# Designing a minibinder against V-type ATP synthase subunit F

The target is subunit F of a V-type ATP synthase from Bacillota, part of the central stalk of this rotary enzyme. Its binding site is a largely hydrophobic surface made of strands, flanking helices and loops.

Target sequence: MYRVAILGDRESVLAFQALGLEIYSPHDSGETRDTLDRLAREDVGVIFITEQLAVQIPETIARYDDALTPAVILIPSGAGSLGIGMDKINRNVEKAVGSNIL

The binder has 67 residues and meets the site with two helices.

Starting design: SDEEEELEEEIERLDDAKDPFLDQYAKFYRKKYPDASDDEIERLADEAVTAQLDQAVAHLRRLHRRQ

Predicted structure:
């Protein structure tokens, strides 16, 4: 399954919808978890999720760290940083290239 | 095949999405490095988005190879 989905606040994800990507804008941690788990059951290949949503469901995110599908990739949001998201983003970049490039 | 076509179409959509991703990363780096030049912010954002998109594409290609 080669589907790609993006979870984030409406304003951040609307540009992706115009390009034909699946977008979802859950309103709270329960809806975020349910959406992510549903997409995983549908065998979605890659899920991008904003750090603001991901920090609300850290155990759910950790469950997918070792899964073949989906690959869950954190992206920054414009509405402030918690620092946790940047560390995760750096680790993902390090895994792809084998060193910290930032 | 139909599956190869679906893969390539999704990869093209990801490639077309580079600009929205760049905007998000640039806003993030501007907040993190408020005194950095616009050129430095753009370079950081481009490197991060390139790595992120390469990771996503490589993952989709791995899924295809397992079929």
């Amino acid at each position: 399954m080669y589907r790609v989905a993006i979870l984030g606040d409406r304003e951040s994800v609307l540009a992706f919808q115009a390009l034909g990507l699946e977008i979802y804008s859950p309103h709270d941690s329960g809806e975020t978890r349910d959406t992510l788990d549903r997409l995983a059951r549908e065998d979605v290949g890659v899920i991008f999720i904003t750090e603001q949503l991901a920090v609300q469901i850290p155990e759910t995110i950790a469950r997918y760290d070792d899964a073949l599908t989906p690959a869950v990739i954190l992206i920054p949001s414009g509405a402030g940083s918690l620092g946790i998201g940047m560390d995760k983003i750096n680790r993902n970049v390090e895994k792809a290239v084998g060193s910290n490039i930032l | 095949s139909d599956e190869e076509e679906e893969l390539e179409e999704e990869i093209e959509r990801l490639d077309d999405a580079k600009d929205p991703f760049l905007d998000q990363y640039a806003k993030f780096y501007r907040k993190k490095y408020p005194d950095a030049s616009d050129d430095e912010i753009e370079r950081l954002a481009d490197e991060a988005v390139t790595a992120q998109l390469d990771q996503a594409v490589a993952h989709l290609r791995r899924l295809h190879r397992r079929q």

All structures and outcomes here are model predictions, and none has been tested experimentally. Each step mutates the working design, the best one so far, and is compared with it.

## 1. F28D

Problem: Which better describes the F28D variant: a stronger binder than the working design, or a weaker one?

Solution: Neither; it is predicted to bind about equally. In the first helix, binder F28 rests against target P76, S81 and M86. The smaller, charged aspartate keeps only P76, so the ring's other contacts appear dispensable. The working design keeps F28.

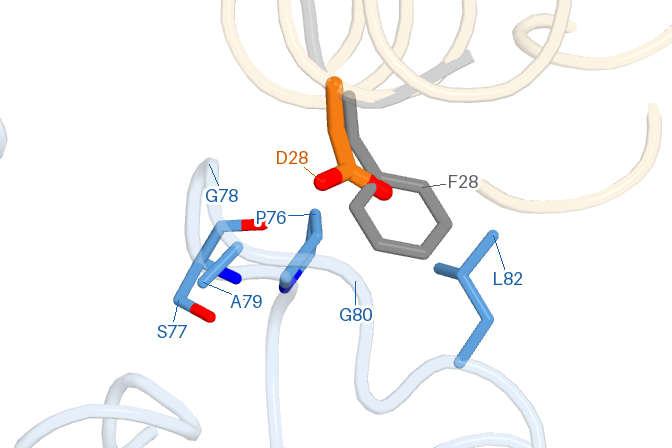
F28D near target P76, S77 and G78, with the old side chain in gray (old binder laid onto the new pose), the new one in orange and target residues in blue. Each close-up shows one of several predicted models, with close polar atoms joined by dashes; only those that persist from model to model count as bonds in the text.

## 2. P20L and Y25W

Problem: If the working design acquires P20L and Y25W, which direction would binding move?

Solution: Upward, the prediction says. Both first-helix positions keep their partners: target A15, F16 and L19 for position 20, and target P76 and I89 for position 25. Binder Q52 gains a hydrogen bond to the backbone of target L74, and binder A56 takes over its contact with target F48.

Leucine suits a helix better than proline, and tryptophan offers a broader hydrophobic face than tyrosine. Either could explain the gain. Both mutations enter the working design.

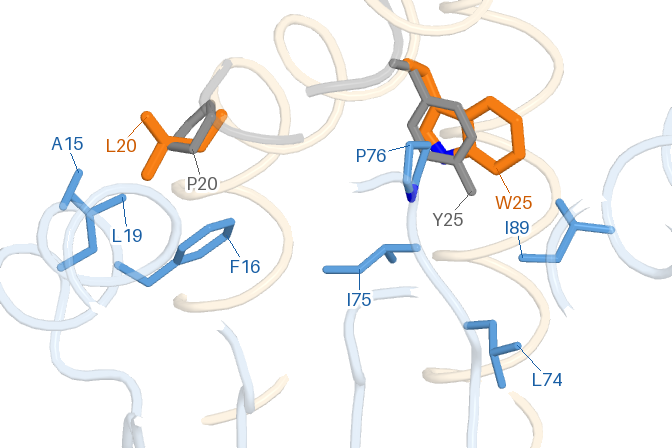
P20L and Y25W with target A15, F16, L19, P76 and I89.

## 3. R13E and W25Y

Problem: How do R13E and W25Y rate as a modification to binding?

Solution: Very harmful, by prediction. Binder R13, in the first helix, lies against target G20 and L21, while glutamate reaches only L21. The restored tyrosine touches target P76 and M86 instead of P76 and I89, and binder Q52 loses its hydrogen bond. The charge reversal, the smaller ring or both may be responsible. Neither is kept.

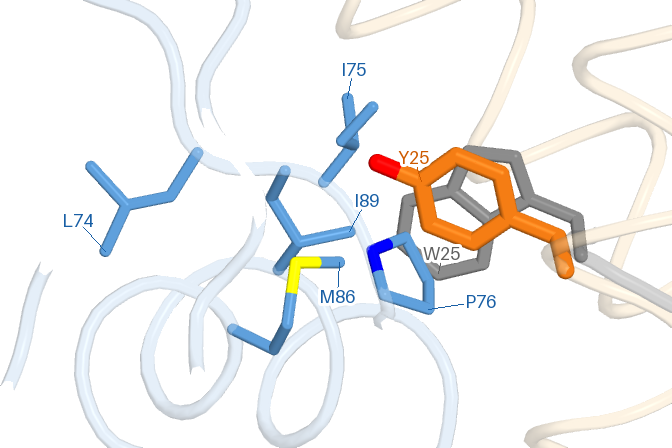
W25Y among target P76, M86 and I89.

## 4. L14R and A17G

Problem: Is the variant with L14R and A17G a stronger binder or a weaker one?

Solution: It is predicted to be much weaker. In the first helix, binder L14 sits on target strand residues V4 and F48, and binder A17 meets target F16. The variant cannot be placed reliably on the target, so its contacts are unknown. Arginine plausibly forces a charge into a greasy patch, while glycine removes a methyl group and loosens the helix. Both are discarded.

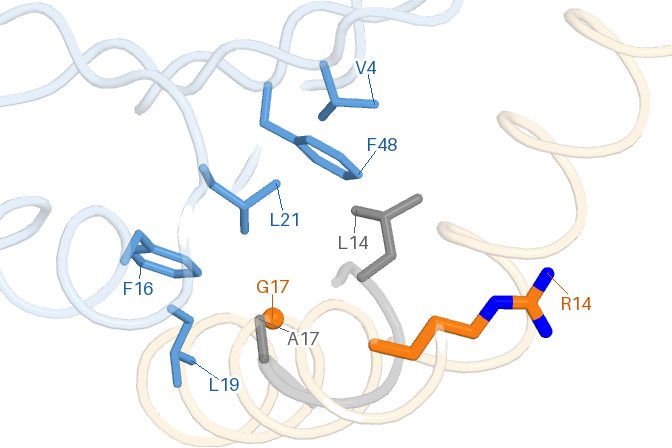
L14R and A17G, laid onto the earlier design's pose, near target V4, F16 and F48.

## 5. E3K

Problem: Suppose the working design takes on E3K. Where does binding go?

Solution: Probably nowhere; predicted binding stays flat. Near the binder's N-terminus, glutamate and lysine alike only graze target Y2, although binder E6 now settles against that ring. Charge seems to matter little this far out. E3 stays.

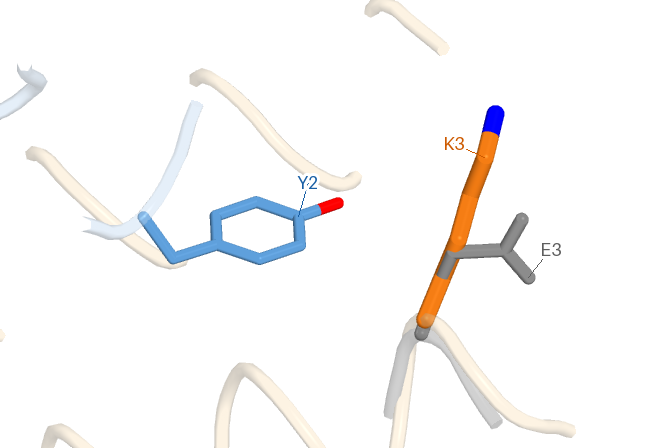
E3K beside target Y2.

## 6. E6Q

Problem: What rating does E6Q earn for its effect on binding?

Solution: Neutral, in the model. One helical turn further along, binder E6 only brushes target Y2, as does glutamine. Removing the charge while keeping the shape apparently gives the target little to respond to. The working design is unchanged.

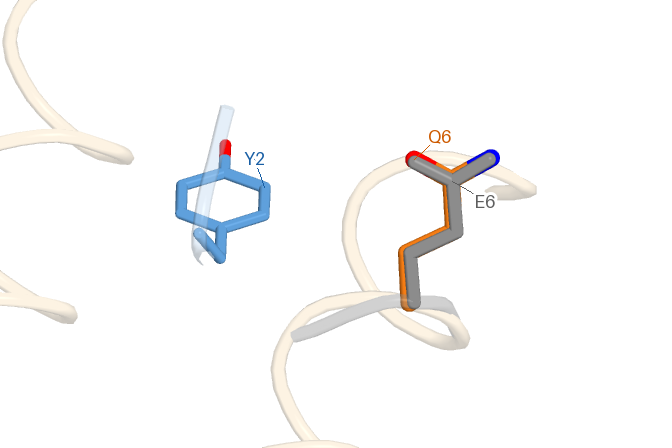
E6Q beside target Y2.

## 7. A36L

Problem: Does A36L make a stronger binder than the working design, or a weaker one?

Solution: Neither; computed binding is about the same. Binder A36, in the loop between the helices, has no lasting contact with the target. Leucine reaches target I101, and binder F28 and Y29 pick up target N90. These peripheral additions may be too exposed or mobile to count. A36 remains.

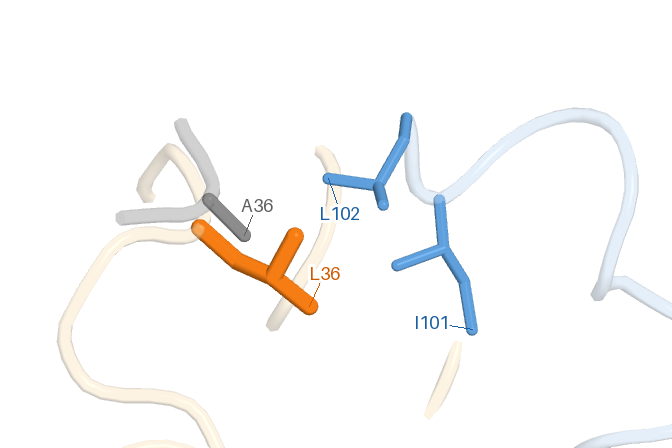
A36L near target I101 and L102.

## 8. L7I and E10I

Problem: With L7I and E10I in place, which way would binding shift?

Solution: Downward, according to the model. Position 7 in the first helix still touches target Y2. Binder E10, however, lies against target R3 and V4 and hydrogen-bonds to the V4 backbone, whereas isoleucine keeps only the packing on V4. Binder Q52 also loses its hydrogen bond, and binder L60 leaves target Y2 and G45.

New hydrogen bonds from binder R13 and Y33 to target G20 and E94 do not make up the difference. The target's strand edge probably prefers a polar partner, though L7I may share the blame. Both mutations are dropped.

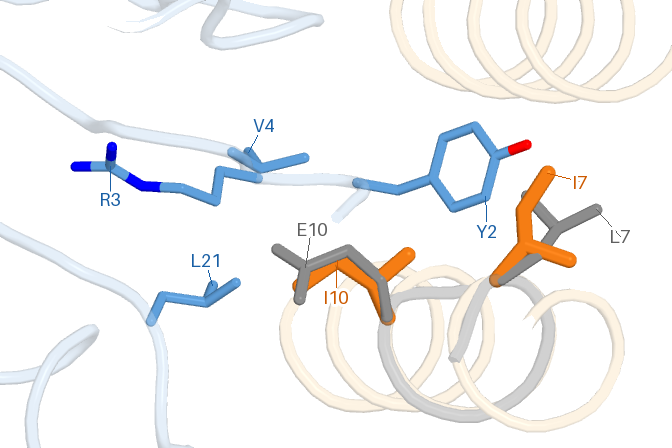
L7I and E10I with target Y2, R3 and V4.

## 9. K32L

Problem: How would you rate K32L as a change to binding?

Solution: Most likely neutral, as modelled. At the end of the first helix, binder K32 hydrogen-bonds to target N90. Leucine exchanges that bond for hydrophobic contact with target M86, seemingly an even trade. K32 is retained.

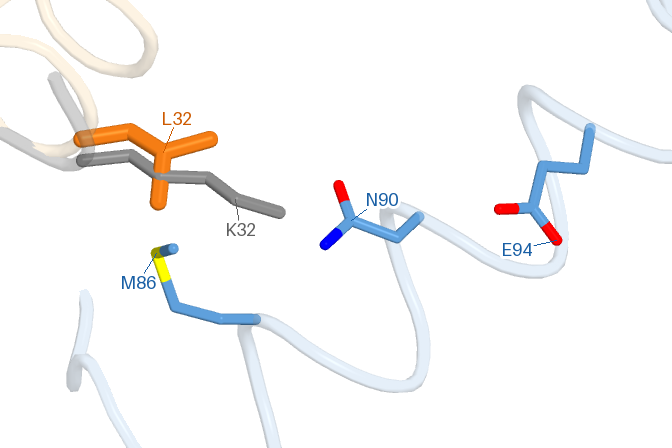
K32L near target M86, N90 and E94.

## 10. A56F

Problem: Which describes the A56F variant, stronger binding or weaker?

Solution: Far weaker, the prediction indicates. Binder A56, in the second helix, fits against target V46 and F48. With phenylalanine, no dependable binding arrangement emerges. The helix probably lies so close to the target's strands that a ring has no room, however hydrophobic its surroundings. Alanine stays.

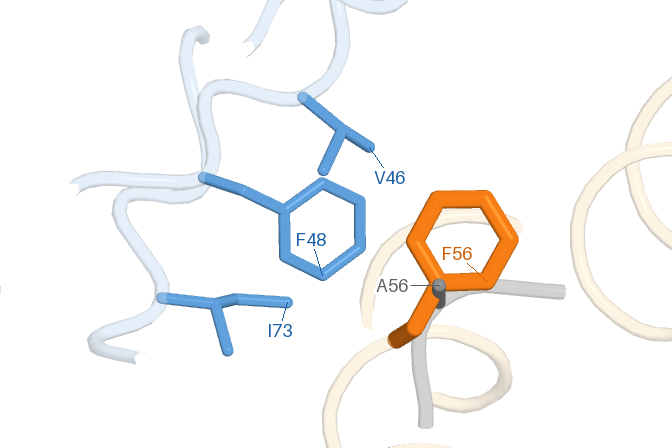
A56F with target V46, F48 and I73.

## 11. F21Y

Problem: Imagine the working design with F21Y. In which direction does binding move?

Solution: Sharply downward, by prediction. Binder F21, in the first helix, nestles among target F16, F48 and I75. Tyrosine keeps these partners, and binder F28 and Y29 even gain contacts with target S81 and N90, respectively. The contacts alone therefore do not explain the drop. A likely cause is the cost of burying a hydroxyl group among nonpolar side chains. F21 is kept.

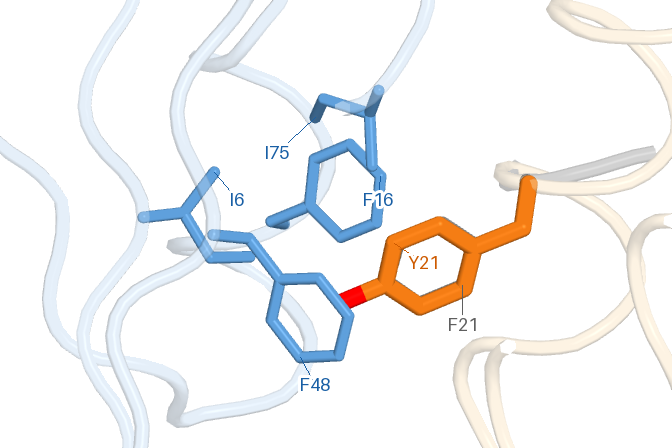
F21Y among target I6, F16, F48 and I75.

## 12. L14I and Q67K

Problem: How do L14I and Q67K rate together?

Solution: Harmful to predicted binding. Isoleucine at binder position 14 holds target V4 but loses F48, which binder Q52 now touches. At the binder's C-terminus, Q67 rests on target M1 and hydrogen-bonds to Y2, while lysine only skims them. Isoleucine's different branching may fit less well, but the lost terminal bond could matter too. Neither mutation goes forward.

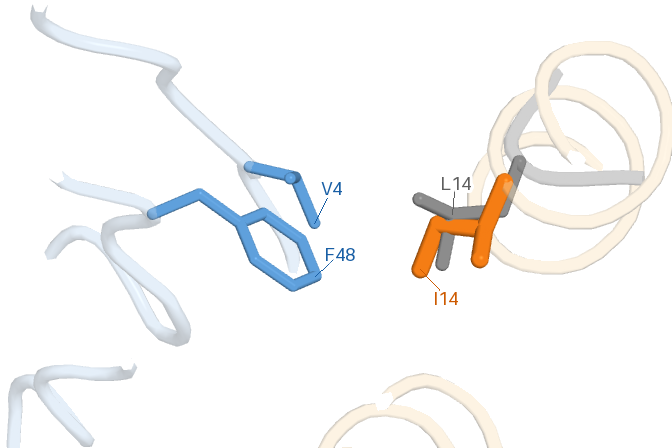
L14I with target V4 and F48.

## 13. Y33G and L63V

Problem: Would the Y33G and L63V variant bind more strongly or more weakly?

Solution: More weakly, the model suggests. Glycine in the binder's loop gives up Y33's contact with target L102. In the second helix, the shorter valine keeps target T69 but swaps L68 for M1 and Y2. Binder Q52 loses target I73 and its bond to L74, and binder A56 loses target F48. The second helix seems to sit differently, through either mutation or both. The working design stands.

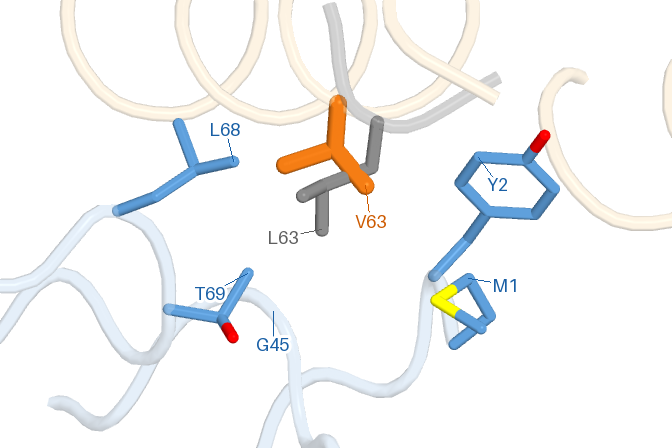
L63V among target M1, Y2, L68 and T69.

## 14. Q24L

Problem: If Q24L is introduced, what happens to binding?

Solution: It is predicted to rise. Position 24, in the binder's first helix, touches target F16 before and after, so no new partner accounts for the gain. Leucine presumably makes a better neighbor for that aromatic ring than a polar amide does, extending the hydrophobic face formed by binder L20 and F21. Q24L joins the working design.

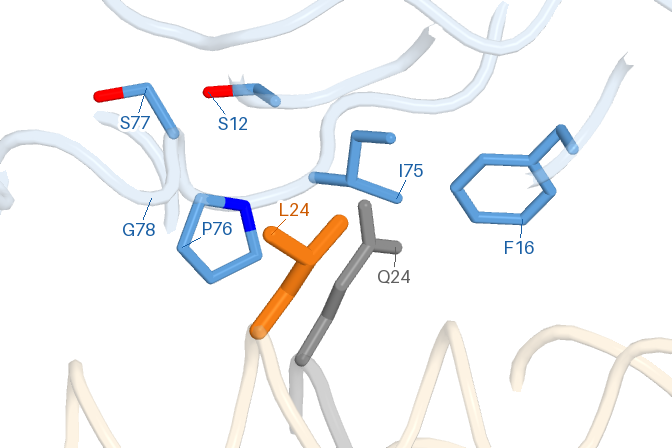
Q24L near target S12, F16, I75 and P76.

## 15. H59N and H64E

Problem: What rating do H59N and H64E deserve as a change to binding?

Solution: Harmful, as computed. Both lie in the second helix. Asparagine preserves binder H59's hydrogen bonds to the backbones of target G45 and L68, along with its contact with A71. Glutamate still touches target Y2 but loses binder H64's hydrogen bond to it. That makes H64E the likelier cause, although it is not tested alone. Both histidines stay.

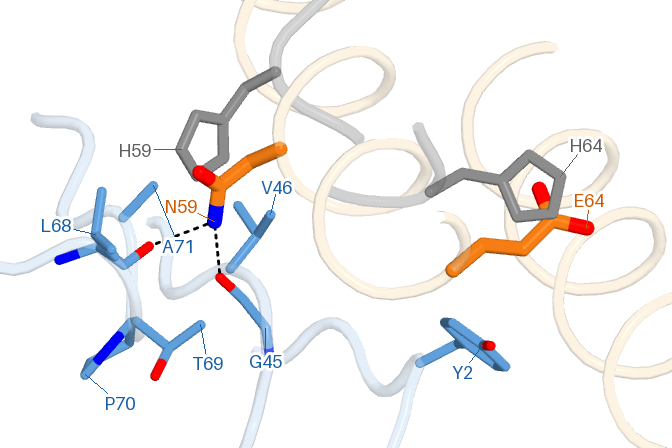
H59N and H64E with target Y2, G45, L68 and A71.

## 16. F21Y

Problem: Now that the working design carries L24, is its F21Y variant stronger or weaker?

Solution: Weaker in the prediction, though less severely than in step 11. Tyrosine again occupies the pocket of target F16, F48 and I75 with no change of partners. A second loss from the same mutation supports the inference that this pocket disfavors a hydroxyl group. F21 remains.

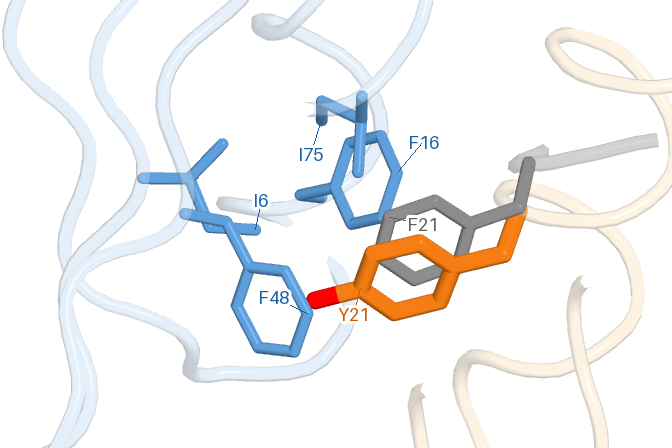
F21Y in the pocket of target I6, F16, F48 and I75.

## 17. E3N and H59T

Problem: Were the working design to acquire E3N and H59T, where would binding head?

Solution: It is expected to stay about level. Binder position 3 still only grazes target Y2. Threonine loses binder H59's hydrogen bonds to the target backbone, but keeps target A71 and adds V46, while contacts shift around binder W25, L60 and L63. Those bonds appear replaceable, perhaps because the new packing compensates. Neither mutation is adopted.

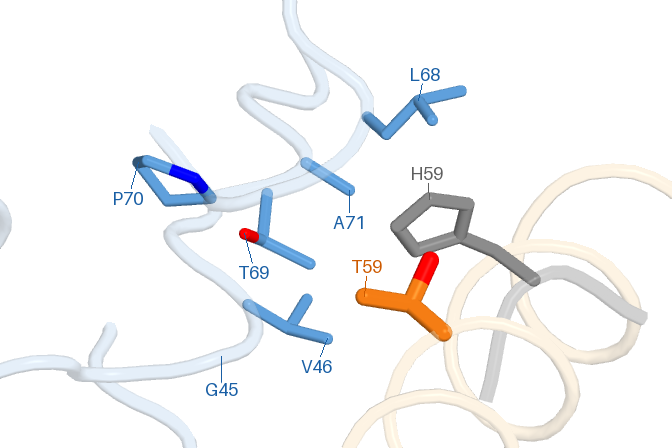
H59T near target G45, V46, L68 and A71.

## 18. E3N and K31E

Problem: How should E3N with K31E be rated?

Solution: Neutral for predicted binding. Asparagine again makes only glancing contact with target Y2. Late in the first helix, binder K31 skims target A79, G80 and S81, and glutamate skims just S81. Binder K27 gains a hydrogen bond to the backbone of target G78, while binder W25 loses target M86. This rim seems to tolerate either charge. The working design does not change.

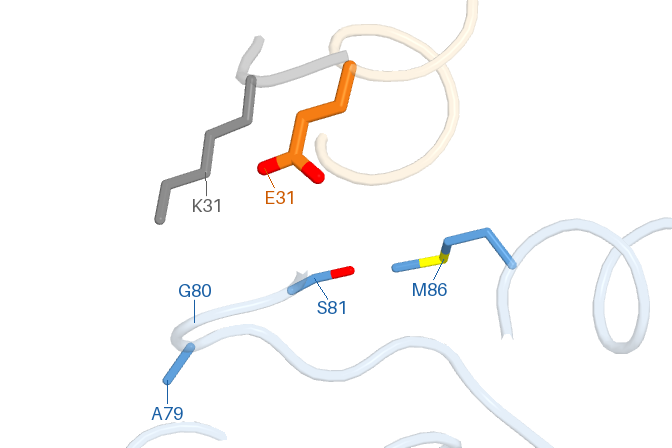
K31E beside target A79, G80 and S81.

## 19. F21I and W25L

Problem: Do F21I and W25L give a stronger binder or a weaker one?

Solution: A much weaker one, by prediction. Isoleucine at binder position 21 retains target F16 and F48 but no longer reaches I75. Binder W25 spans target P76, M86 and I89, whereas leucine touches only P76. Both replacements are hydrophobic, so lost size and shape are the probable cause, though their shares cannot be separated. Neither is kept.

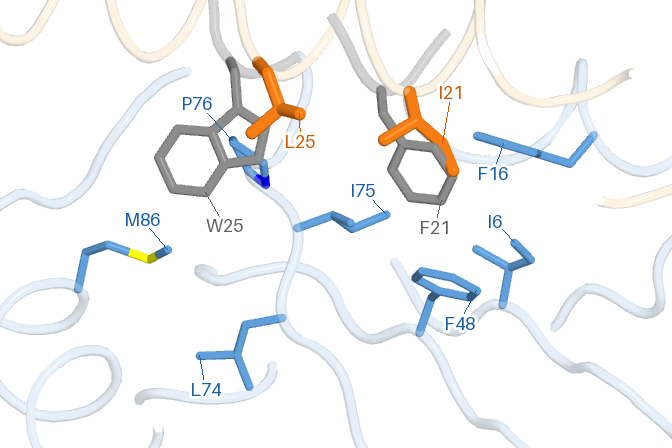
F21I and W25L with target F16, F48, I75, P76 and M86.

## What this target wants from a binder

The best design is the one from step 14, carrying P20L, Q24L and Y25W. It is predicted to bind better than the start, and its interface is modelled with confidence.

Final design: SDEEEELEEEIERLDDAKDLFLDLWAKFYRKKYPDASDDEIERLADEAVTAQLDQAVAHLRRLHRRQ

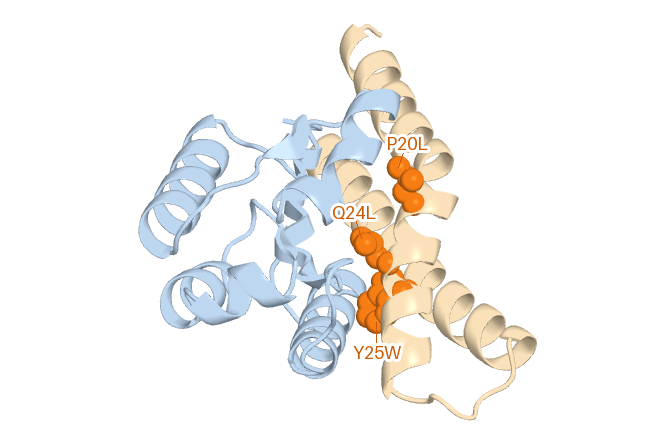
The final complex, with the target in pale blue, the binder in pale orange and the side chains that differ from the start as orange spheres.

The predictions favor a continuous hydrophobic face on the binder's first helix. That means phenylalanine at 21 among target F16, F48 and I75, and leucine at 24 against target F16. With evidence only from paired mutations, they also favor leucines at 14 and 20 and a broad tryptophan at 25. On the second helix, they favor a small residue at 56, over target V46 and F48.

Around that core, paired mutations tentatively support keeping binder E10 at the backbone of target V4, R13 beside target G20 and L21, L63 against target L68, and H64 and Q67 as hydrogen-bond partners for target Y2. Binder positions 3, 6, 28, 31, 32, 36 and 59 tolerate the changes tried, with no predicted gain.

Above all, the predictions argue against a hydroxyl at binder position 21 and bulk at 56. Less directly, they warn against a charge at 14 paired with glycine at 17, and against shrinking the aromatic pair at 21 and 25.